# Substitutions in a nanobody modelled against a Ner DNA-binding domain

The starting design was a 112-residue nanobody (VHH), modelled against a Ner winged helix-turn-helix DNA-binding domain-containing protein from Gammaproteobacteria. All structures and binding effects described here were computed, and none was measured.

Target sequence: MNHDQIKKALHDKGLTFTALAKASGKKYQTLTACSMRKVTSKPCALIIAAGLGMDVNEVFPDVEQYKSKSRKELTTGSLDKAKAALKKANLEVAVA

Starting design: EVQLVESGGGLVQAGGSLRLSCVASGISLKSRILAWYRQPPGNERDWVATIMGGLLLYADSVKGRFTVSRDNAKNTLYLQMNSLEPEDTATYYCWDAYADIWGQGTLVTVSS

Here is the predicted structure of the unmutated complex.
């Protein structure tokens, strides 16, 4: 999705980048820069995708750095390191 | 009509713990963006923690001490507060990003 599509889709849900900034402690400009592809920030991309109720790869299919899912894991060490980093950042998947 | 009601505030000694609840009516909290804010006496309302989709987000000042969670069956948002400090003294509010509504707040006082 491009920036204008993201902005419209948020607005259709009653959200704005201002509301996402308020909800996340992120700056408005950082979120909009991520939406515009001016910066690569997985935390900001995840926040935007969560606001849309979409997968981050659906919103940002053009950004390879956000593609973390693999059918064939490389080494267990890489997966374990990724899991540890998520726990350390207080990223816990809330079960729907 | 949508309403959020906070509870669980009170007086606690430094190092203690409290769990705040925010009960929603008129909306389902499932899959929503929900946040806790706090307003220290004489100060502005500050962001504390958010649950959004599969993400849990925390202000740096509360990381490792506070945990946000949601019980969809009870339509309730929780804030578990551990290792409380006098600086945590504030009125705590829950907020729903989609309706842009606030609860009325619950007071937490942490004594030294």
């Amino acid at each position: 999705m491009n920036h204008d599509q993201i902005k419209k889709a948020l607005h259709d849900k009653g959200l704005t980048f201002t509301a996402l900034a308020k909800a996340s402690g992120k700056k408005y400009q950082t979120l909009t820069a991520c939406s515009m592809r001016k910066v690569t920030s997985k935390p900001c991309a995840l926040i935007i995708a969560a606001g849309l109720g979409m997968d981050v790869n659906e919103v940002f299919p053009d950004v390879e750095q956000y593609k973390s899912k693999s059918r064939k894991e490389l080494t267990t060490g890489s997966l374990d390191k990724a899991k540890a980093a998520l726990k350390k950042a207080n990223l816990e998947v809330a079960v729907a | 009509e949508v309403q959020l009601v906070e509870s669980g505030g009170g007086l606690v000694q430094a190092g203690g713990s409290l769990r705040l609840s925010c009960v929603a009516s008129g909306i389902s909290l499932k899959s929503r963006i929900l946040a806790w804010y706090r307003q220290p006496p004489g100060n502005e309302r500050d962001w504390v923690a958010t649950i959004m989709g599969g993400l849990l987000l925390y202000a740096d000042s509360v990381k490792g001490r506070f945990t946000v969670s949601r019980d969809n069956a009870k339509n309730t948002l929780y804030l578990q507060m551990n290792s409380l400090e006098p600086e945590d003294t504030a009125t705590y509010y829950c907020w729903d990003a989609y309706a842009d509504i606030w609860g009325q707040g619950t007071l937490v006082t942490v004594s030294s």

Residues are numbered sequentially along each chain, not by an antibody scheme. The binder's CDR2 covered a largely hydrophobic patch: M52 lay against target A23, I47 and A50, L55 against L46 and I47, and L57 against S24 and I47. Binder Y37 hydrogen-bonded to the backbone of target K22, and binder W47 and T50 to that of A23. Binder W95 and W102 rested on target K22, which formed a salt bridge with binder D100, while binder I33 and Y98 met target L15. This design served as the first lead.

## 1. T50→I/G54→F

Binder T50 touched target A23 and hydrogen-bonded to its backbone, while G54 grazed target E92, V93 and A94. Carrying T50→I/G54→F, the binder was predicted to bind worse than the current lead. It could not be placed reliably on the target. Isoleucine lacks threonine's hydroxyl, which may have cost the hydrogen bond, although the added phenylalanine could also have contributed.

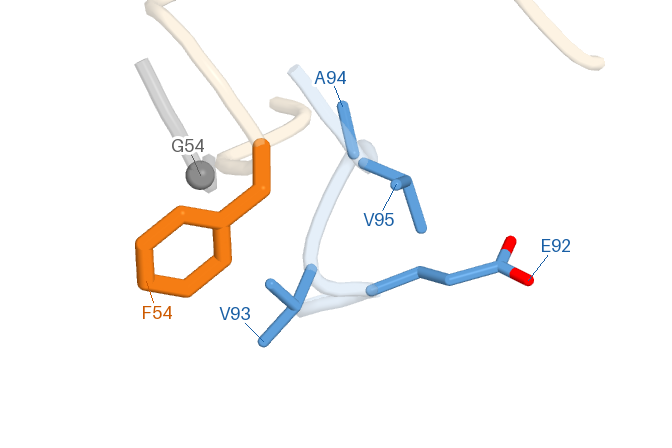
G54→F overlaid on the earlier pose near target E92, V93 and A94, with the old side chain gray, the new one orange and target residues blue. Throughout, dashed lines are the polar contacts of just the one model drawn; the text counts only contacts that most of the models share.

## 2. M52→F/A97→Q

Binder M52 lay against target A23, I47 and A50, and A97 brushed target G14 and L15. For this pair, predicted binding worsened. No dependable pose emerged. A rigid ring may fit poorly where flexible methionine sat, but its effect could not be separated from the glutamine's.

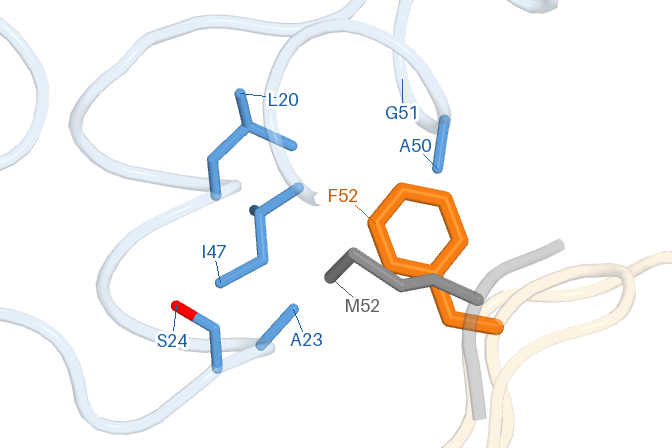
M52→F among target L20, A23, I47 and A50.

## 3. L57→V

Binder L57 contacted target S24 and I47. Against the target, the L57→V variant was predicted to perform worse than the current lead. Its placement was uncertain. Valine is also hydrophobic, but it is shorter and branches nearer the backbone, so it probably could not fill the same space.

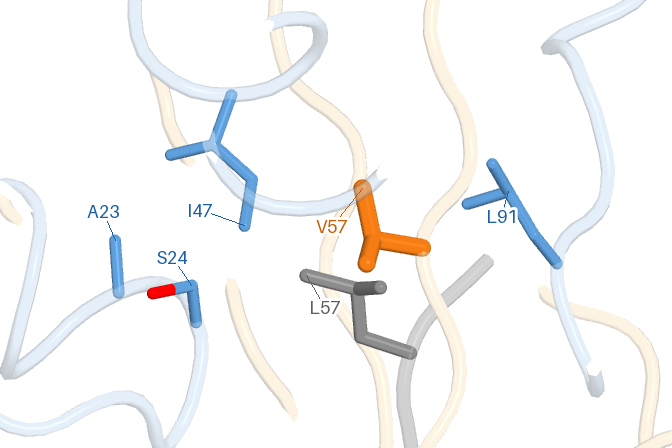
L57→V beside target S24, I47 and L91.

## 4. I33→L/I51→E

Binder I33, in CDR1, rested on target L15, whereas I51 had no persistent target contact. With I33→L/I51→E, the binder was expected to bind like the current lead, which was retained. L33 met target A23 instead, and binder M52 lost its contact there, suggesting an even exchange. E51 stayed off the interface, which may explain why its charge was tolerated.

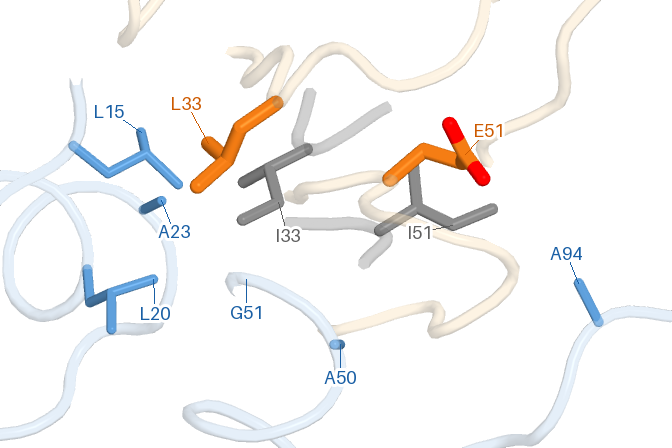
I33→L/I51→E with target L15, L20, A23 and A94.

## 5. G54→D

Binder G54 only skirted target E92, V93 and A94. Under this substitution, computed binding held, and the lead was unchanged. The aspartate made no lasting contact, so the position appeared to have room for a side chain but no partner for a carboxylate.

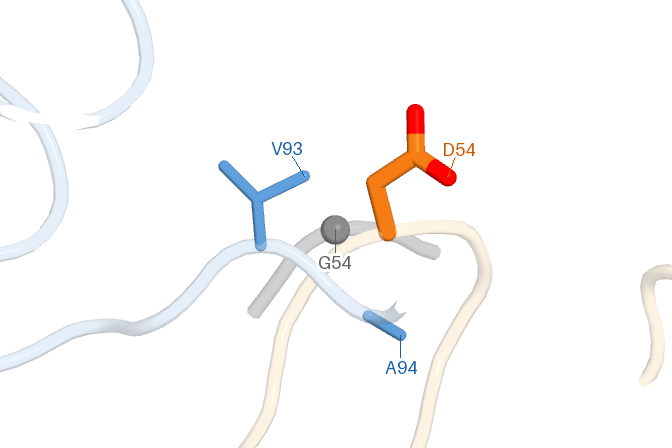
G54→D near target V93 and A94.

## 6. L57→Y

Here tyrosine replaced the binder leucine that lay against target S24 and I47. The variant was predicted to perform worse than the current lead. Its binding position remained unresolved. Since both a smaller and a larger residue had fared poorly, the site seemed to select for leucine's shape.

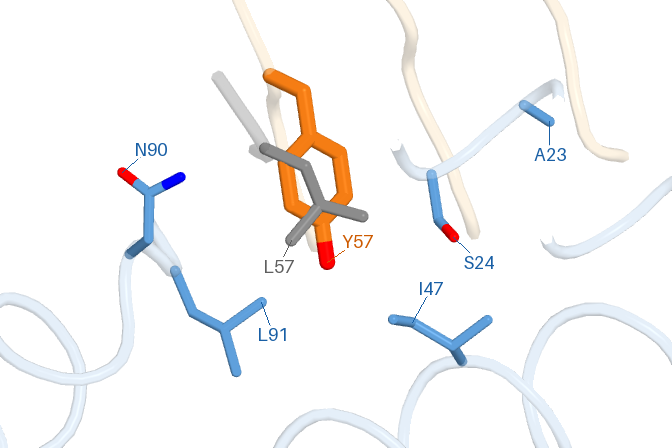
L57→Y beside target S24, I47, N90 and L91.

## 7. L55→Y/A97→L

Binder L55 sat on target L46 and I47, and A97 lightly touched target G14 and L15. Carrying both substitutions, the binder was expected to bind worse than the current lead. The model yielded no trustworthy complex. Each substitution added bulk, and either might have crowded the interface.

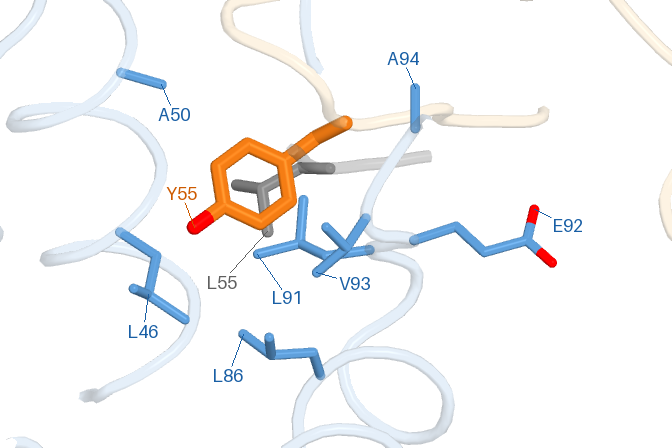
L55→Y near target L46, A50, L91 and V93.

## 8. L55→Q/Y98→K

Binder L55 covered target L46 and I47, while Y98 touched target L15 and hydrogen-bonded to the backbone of G51. With these replacements, predicted binding declined. No pose could be assigned with confidence. Both put more polar groups beside hydrophobic target residues, a plausible cost that could not be divided between them.

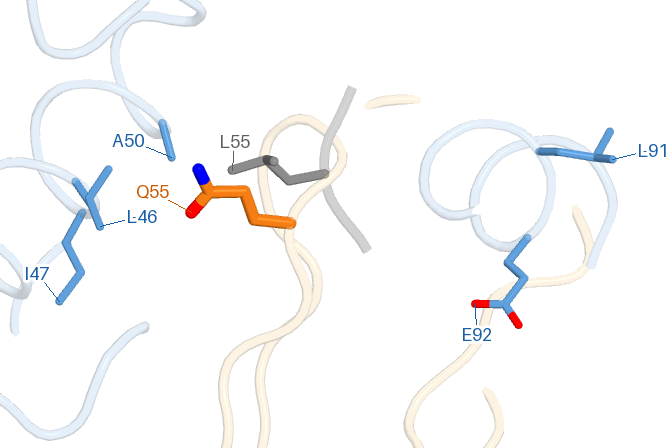
L55→Q beside target L46, I47 and A50.

## 9. I33→V

Binder I33 leaned on target L15. Against the target, the I33→V variant was predicted to perform better than the current lead, and it became the new lead. V33 only grazed target L15, A23 and G51, while binder M52 exchanged its contact with A23 for contacts with L20 and G51. Removing a methyl group may have let the neighbouring methionine settle differently.

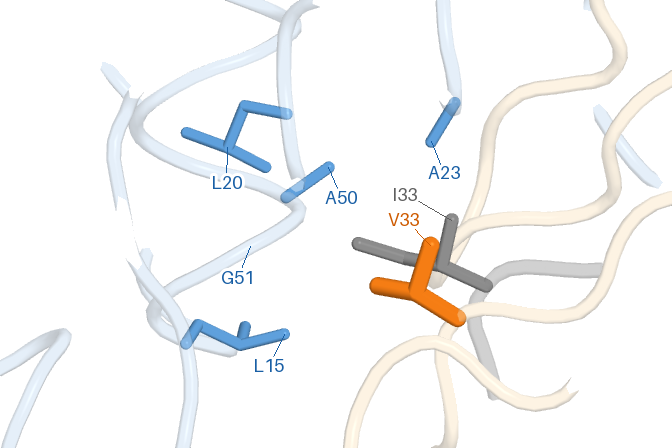
I33→V among target L15, L20, A23 and G51.

## 10. L29→I/Y98→N

Binder L29 had no stable target contact. Y98, in the current lead, lay against target K13 and L15 and hydrogen-bonded to the backbone of G51. Carrying L29→I/Y98→N, the binder was predicted to bind far better, and both substitutions were carried forward.

N98 still touched target L15 but now hydrogen-bonded to the backbone of K13. Binder V33 settled onto L15, and M52 lost its contacts with target L20 and G51. A compact amide may suit this edge of the site better than a large ring. I29 remained out of contact, but neither substitution was tested alone, so an indirect contribution from it remained possible.

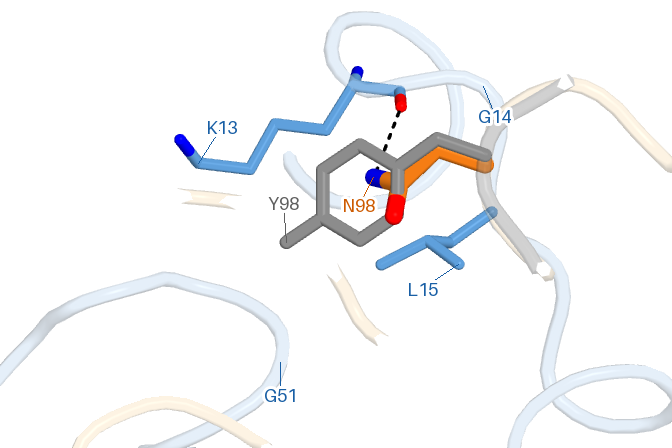
Y98→N beside target K13, G14, L15 and G51.

## 11. L57→Y

In the current lead, binder L57 lay between target S24 and L91. When tyrosine was introduced in this background, computed binding worsened sharply. Again the binder could not be positioned reliably, consistent with a space ill suited to an aromatic ring.

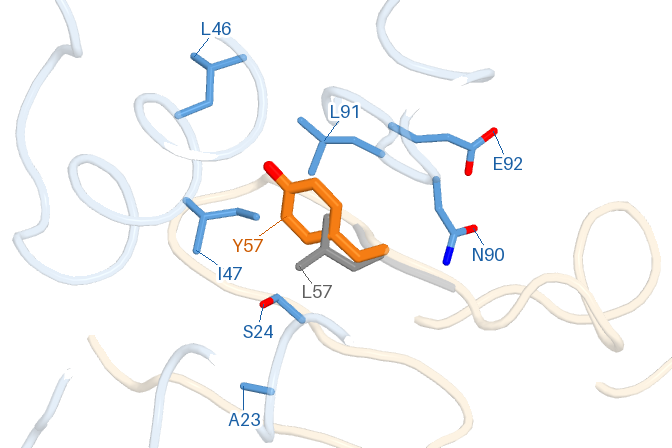
L57→Y overlaid on the earlier pose among target S24, I47 and L91.

## 12. V33→M/W95→Y

Binder V33 contacted target L15, and W95 covered target K22 and A23. The double variant was predicted to perform far worse than the current lead. M33 reached target L15, L20 and A23, and binder D100 gained a salt bridge to K22. However, Y95 retained only K22, and binder L55 lost target L46. The added contacts apparently did not compensate, perhaps because the longer methionine or the smaller ring disturbed the fit.

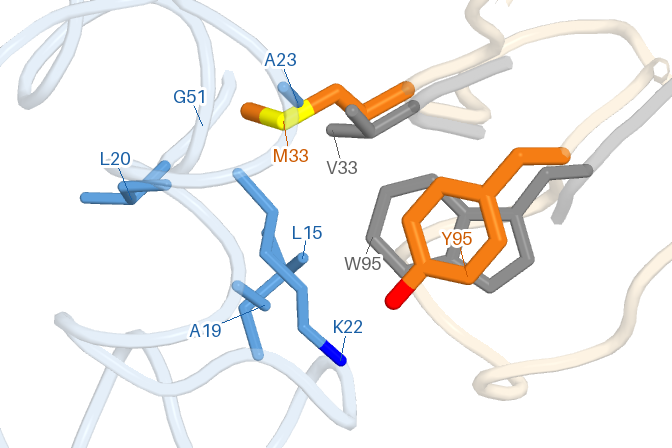
V33→M/W95→Y with target L15, L20, K22 and A23.

## 13. L56→D/Y58→L

In the current lead, binder L56 touched target E92 and A94 and shared a backbone hydrogen bond with E92. Binder Y58 also touched E92, and its backbone bonded to target N90. Carrying L56→D/Y58→L, the binder was expected to bind worse.

The pose shifted and neither new residue kept a steady contact. Binder G54, L57 and K63 also lost their interactions with target A94, L91 and K87, respectively. Repulsion between the aspartate and target E92, loss of the tyrosine ring, or both may have loosened this segment.

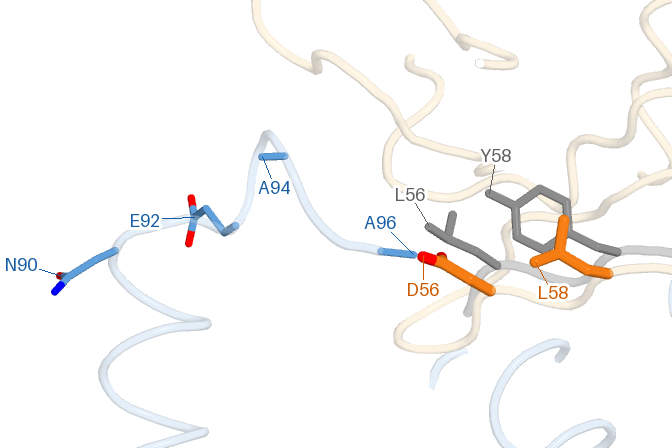
L56→D/Y58→L near target N90, E92 and A94.

## 14. G54→D/L55→G

Binder G54 shared a backbone hydrogen bond with target A94, and L55 lay on target L46, I47 and A50. For this combination, predicted binding fell steeply. The binder moved, both positions disengaged, and binder L56 and L57 lost interactions with target L91, E92 and A94. Removal of the hydrophobic leucine was the likelier cause, since G54→D alone had been neutral, albeit in the starting design.

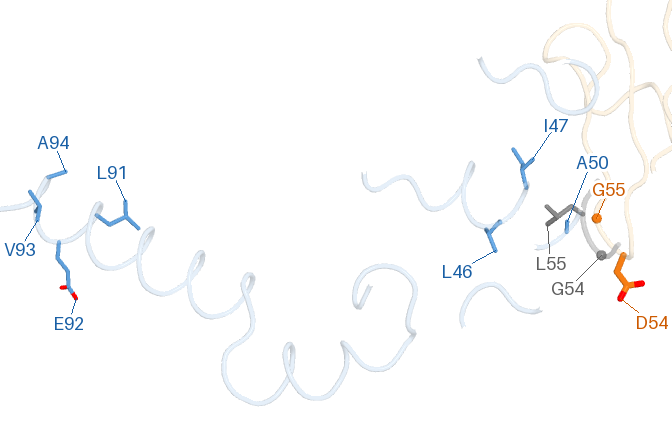
G54→D/L55→G with target L46, I47, A50 and A94.

## 15. G54→I

Binder G54 engaged target A94 through its backbone. Against the target, the G54→I variant was predicted to perform on par with the current lead, and it was not adopted. I54 preserved the hydrogen bond and added contact with target V93. The side chain at this position therefore seemed to matter little.

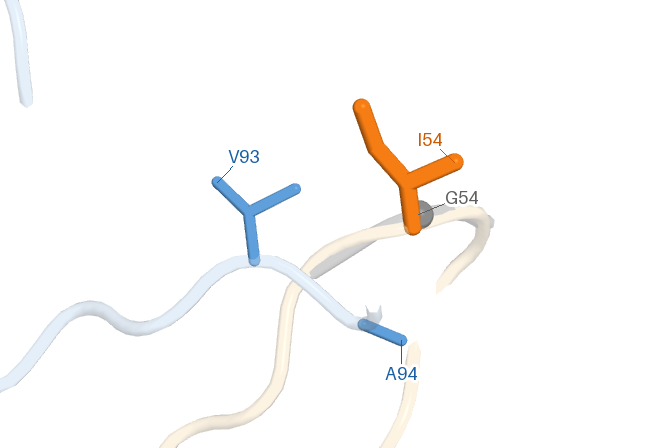
G54→I beside target V93 and A94.

## 16. V33→K/G53→A

Binder V33 rested on target L15, and binder G53 just reached target A50. With both replaced, the binder was expected to bind far worse than the current lead. No credible pose was obtained. Lysine may have brought a charge into hydrophobic surroundings, while alanine may have crowded the target or strained the CDR2 turn.

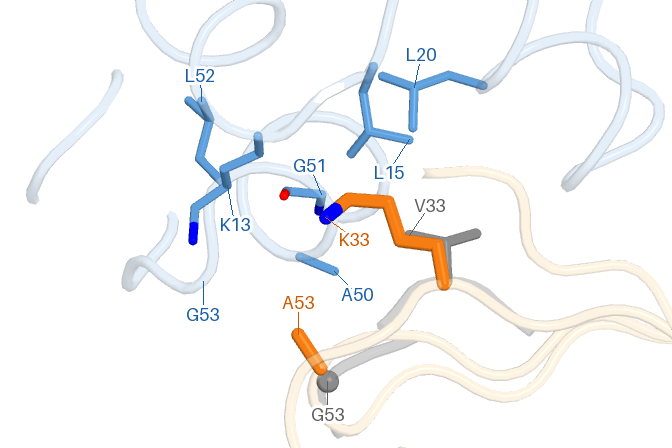
V33→K/G53→A overlaid on the earlier pose near target L15, L20, A50 and G51.

## 17. V33→I/Y58→L

Binder V33 touched target L15, while Y58 lay on target E92 and bonded through its backbone to N90. Here computed binding worsened greatly. I33 kept L15, but L58 lost steady contact. Binder L55 lost target I47, and L56 lost A94, which binder I51 now touched. Both variants containing Y58→L had disengaged at that position, suggesting a role for the ring, although this one also reversed the favourable I33→V.

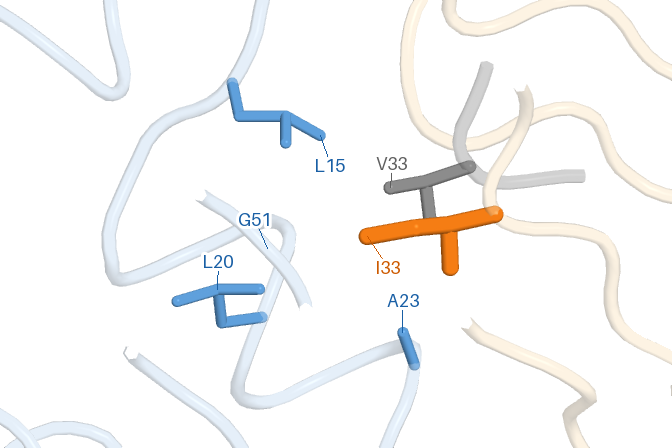
V33→I among target L15, L20, A23 and G51.

## 18. L55→I/L57→H

Binder L55 contacted target L46, I47 and A50, and L57 contacted target S24 and L91. The variant was predicted to perform far worse than the current lead. Its orientation on the target was undetermined. A polar ring at position 57 probably fitted poorly, as tyrosine had, and the altered branching at 55 may have added to the cost.

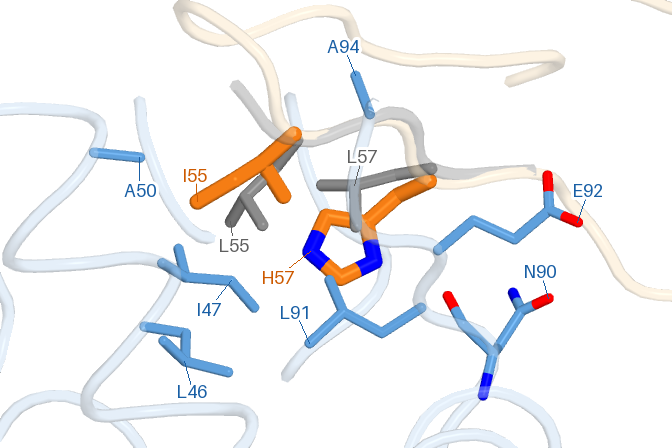
L55→I/L57→H overlaid on the earlier pose near target L46, I47, A50 and L91.

## 19. L55→I/A97→W

Binder L55 lay across target L46, I47 and A50, while A97 skimmed target G14, L15 and A19. Carrying L55→I/A97→W, the binder was predicted to bind far worse than the current lead. It had no well-defined pose. Tryptophan may have been too large for alanine's place, though the isoleucine could also have been responsible.

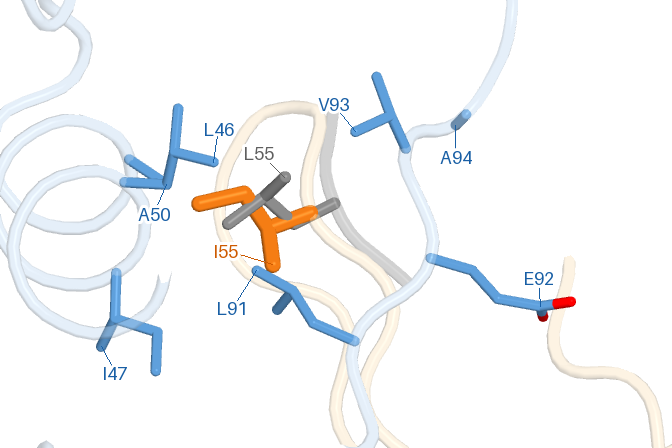
L55→I overlaid on the earlier pose beside target L46, I47 and A50.

## The resulting design and the target's preferences

The best design was variant 10, which carried L29→I/I33→V/Y98→N. It was predicted to bind far better than the starting design, with moderate confidence in the modelled interface.

Final design: EVQLVESGGGLVQAGGSLRLSCVASGISIKSRVLAWYRQPPGNERDWVATIMGGLLLYADSVKGRFTVSRDNAKNTLYLQMNSLEPEDTATYYCWDANADIWGQGTLVTVSS

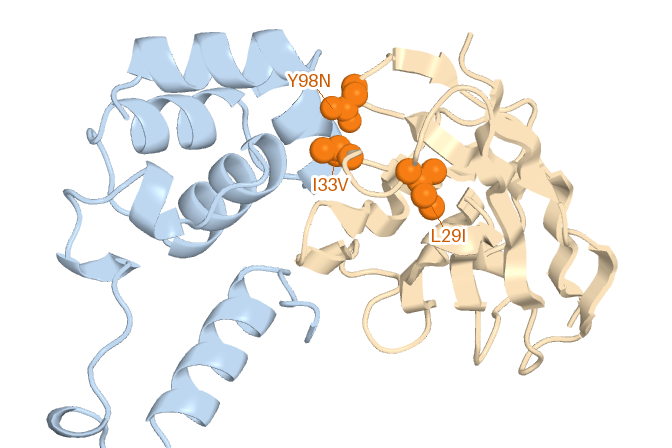
The final complex, with the target pale blue, the binder pale orange and side chains that differ from the start as orange spheres.

The predictions favoured a closely fitting aliphatic CDR2, with binder M52 and L55 on the patch formed by target L46, I47 and A50, and L57 between target S24 and L91. Leucine 57 had the clearest support, as it outperformed valine and tyrosine in single substitutions. Every replacement of L55 also fared worse, though always alongside another change. Binder Y37, W47, T50 and W95 held target K22 and A23 through backbone-directed hydrogen bonds and aromatic contact, while binder G54, L56, Y58 and K63 engaged the target between K87 and A94, largely through hydrogen bonds involving backbone atoms.

Near target K13 and L15, the predictions favoured compact side chains: valine at binder position 33 and, in combination with I29, asparagine at 98. Position 54 tolerated aspartate or isoleucine without gain. They disfavoured rings at 57 and, on the weaker evidence of paired substitutions, long or charged residues at 33, an acid at 56, anything larger than alanine at 97, and loss of T50, M52, G53, Y58 or W95.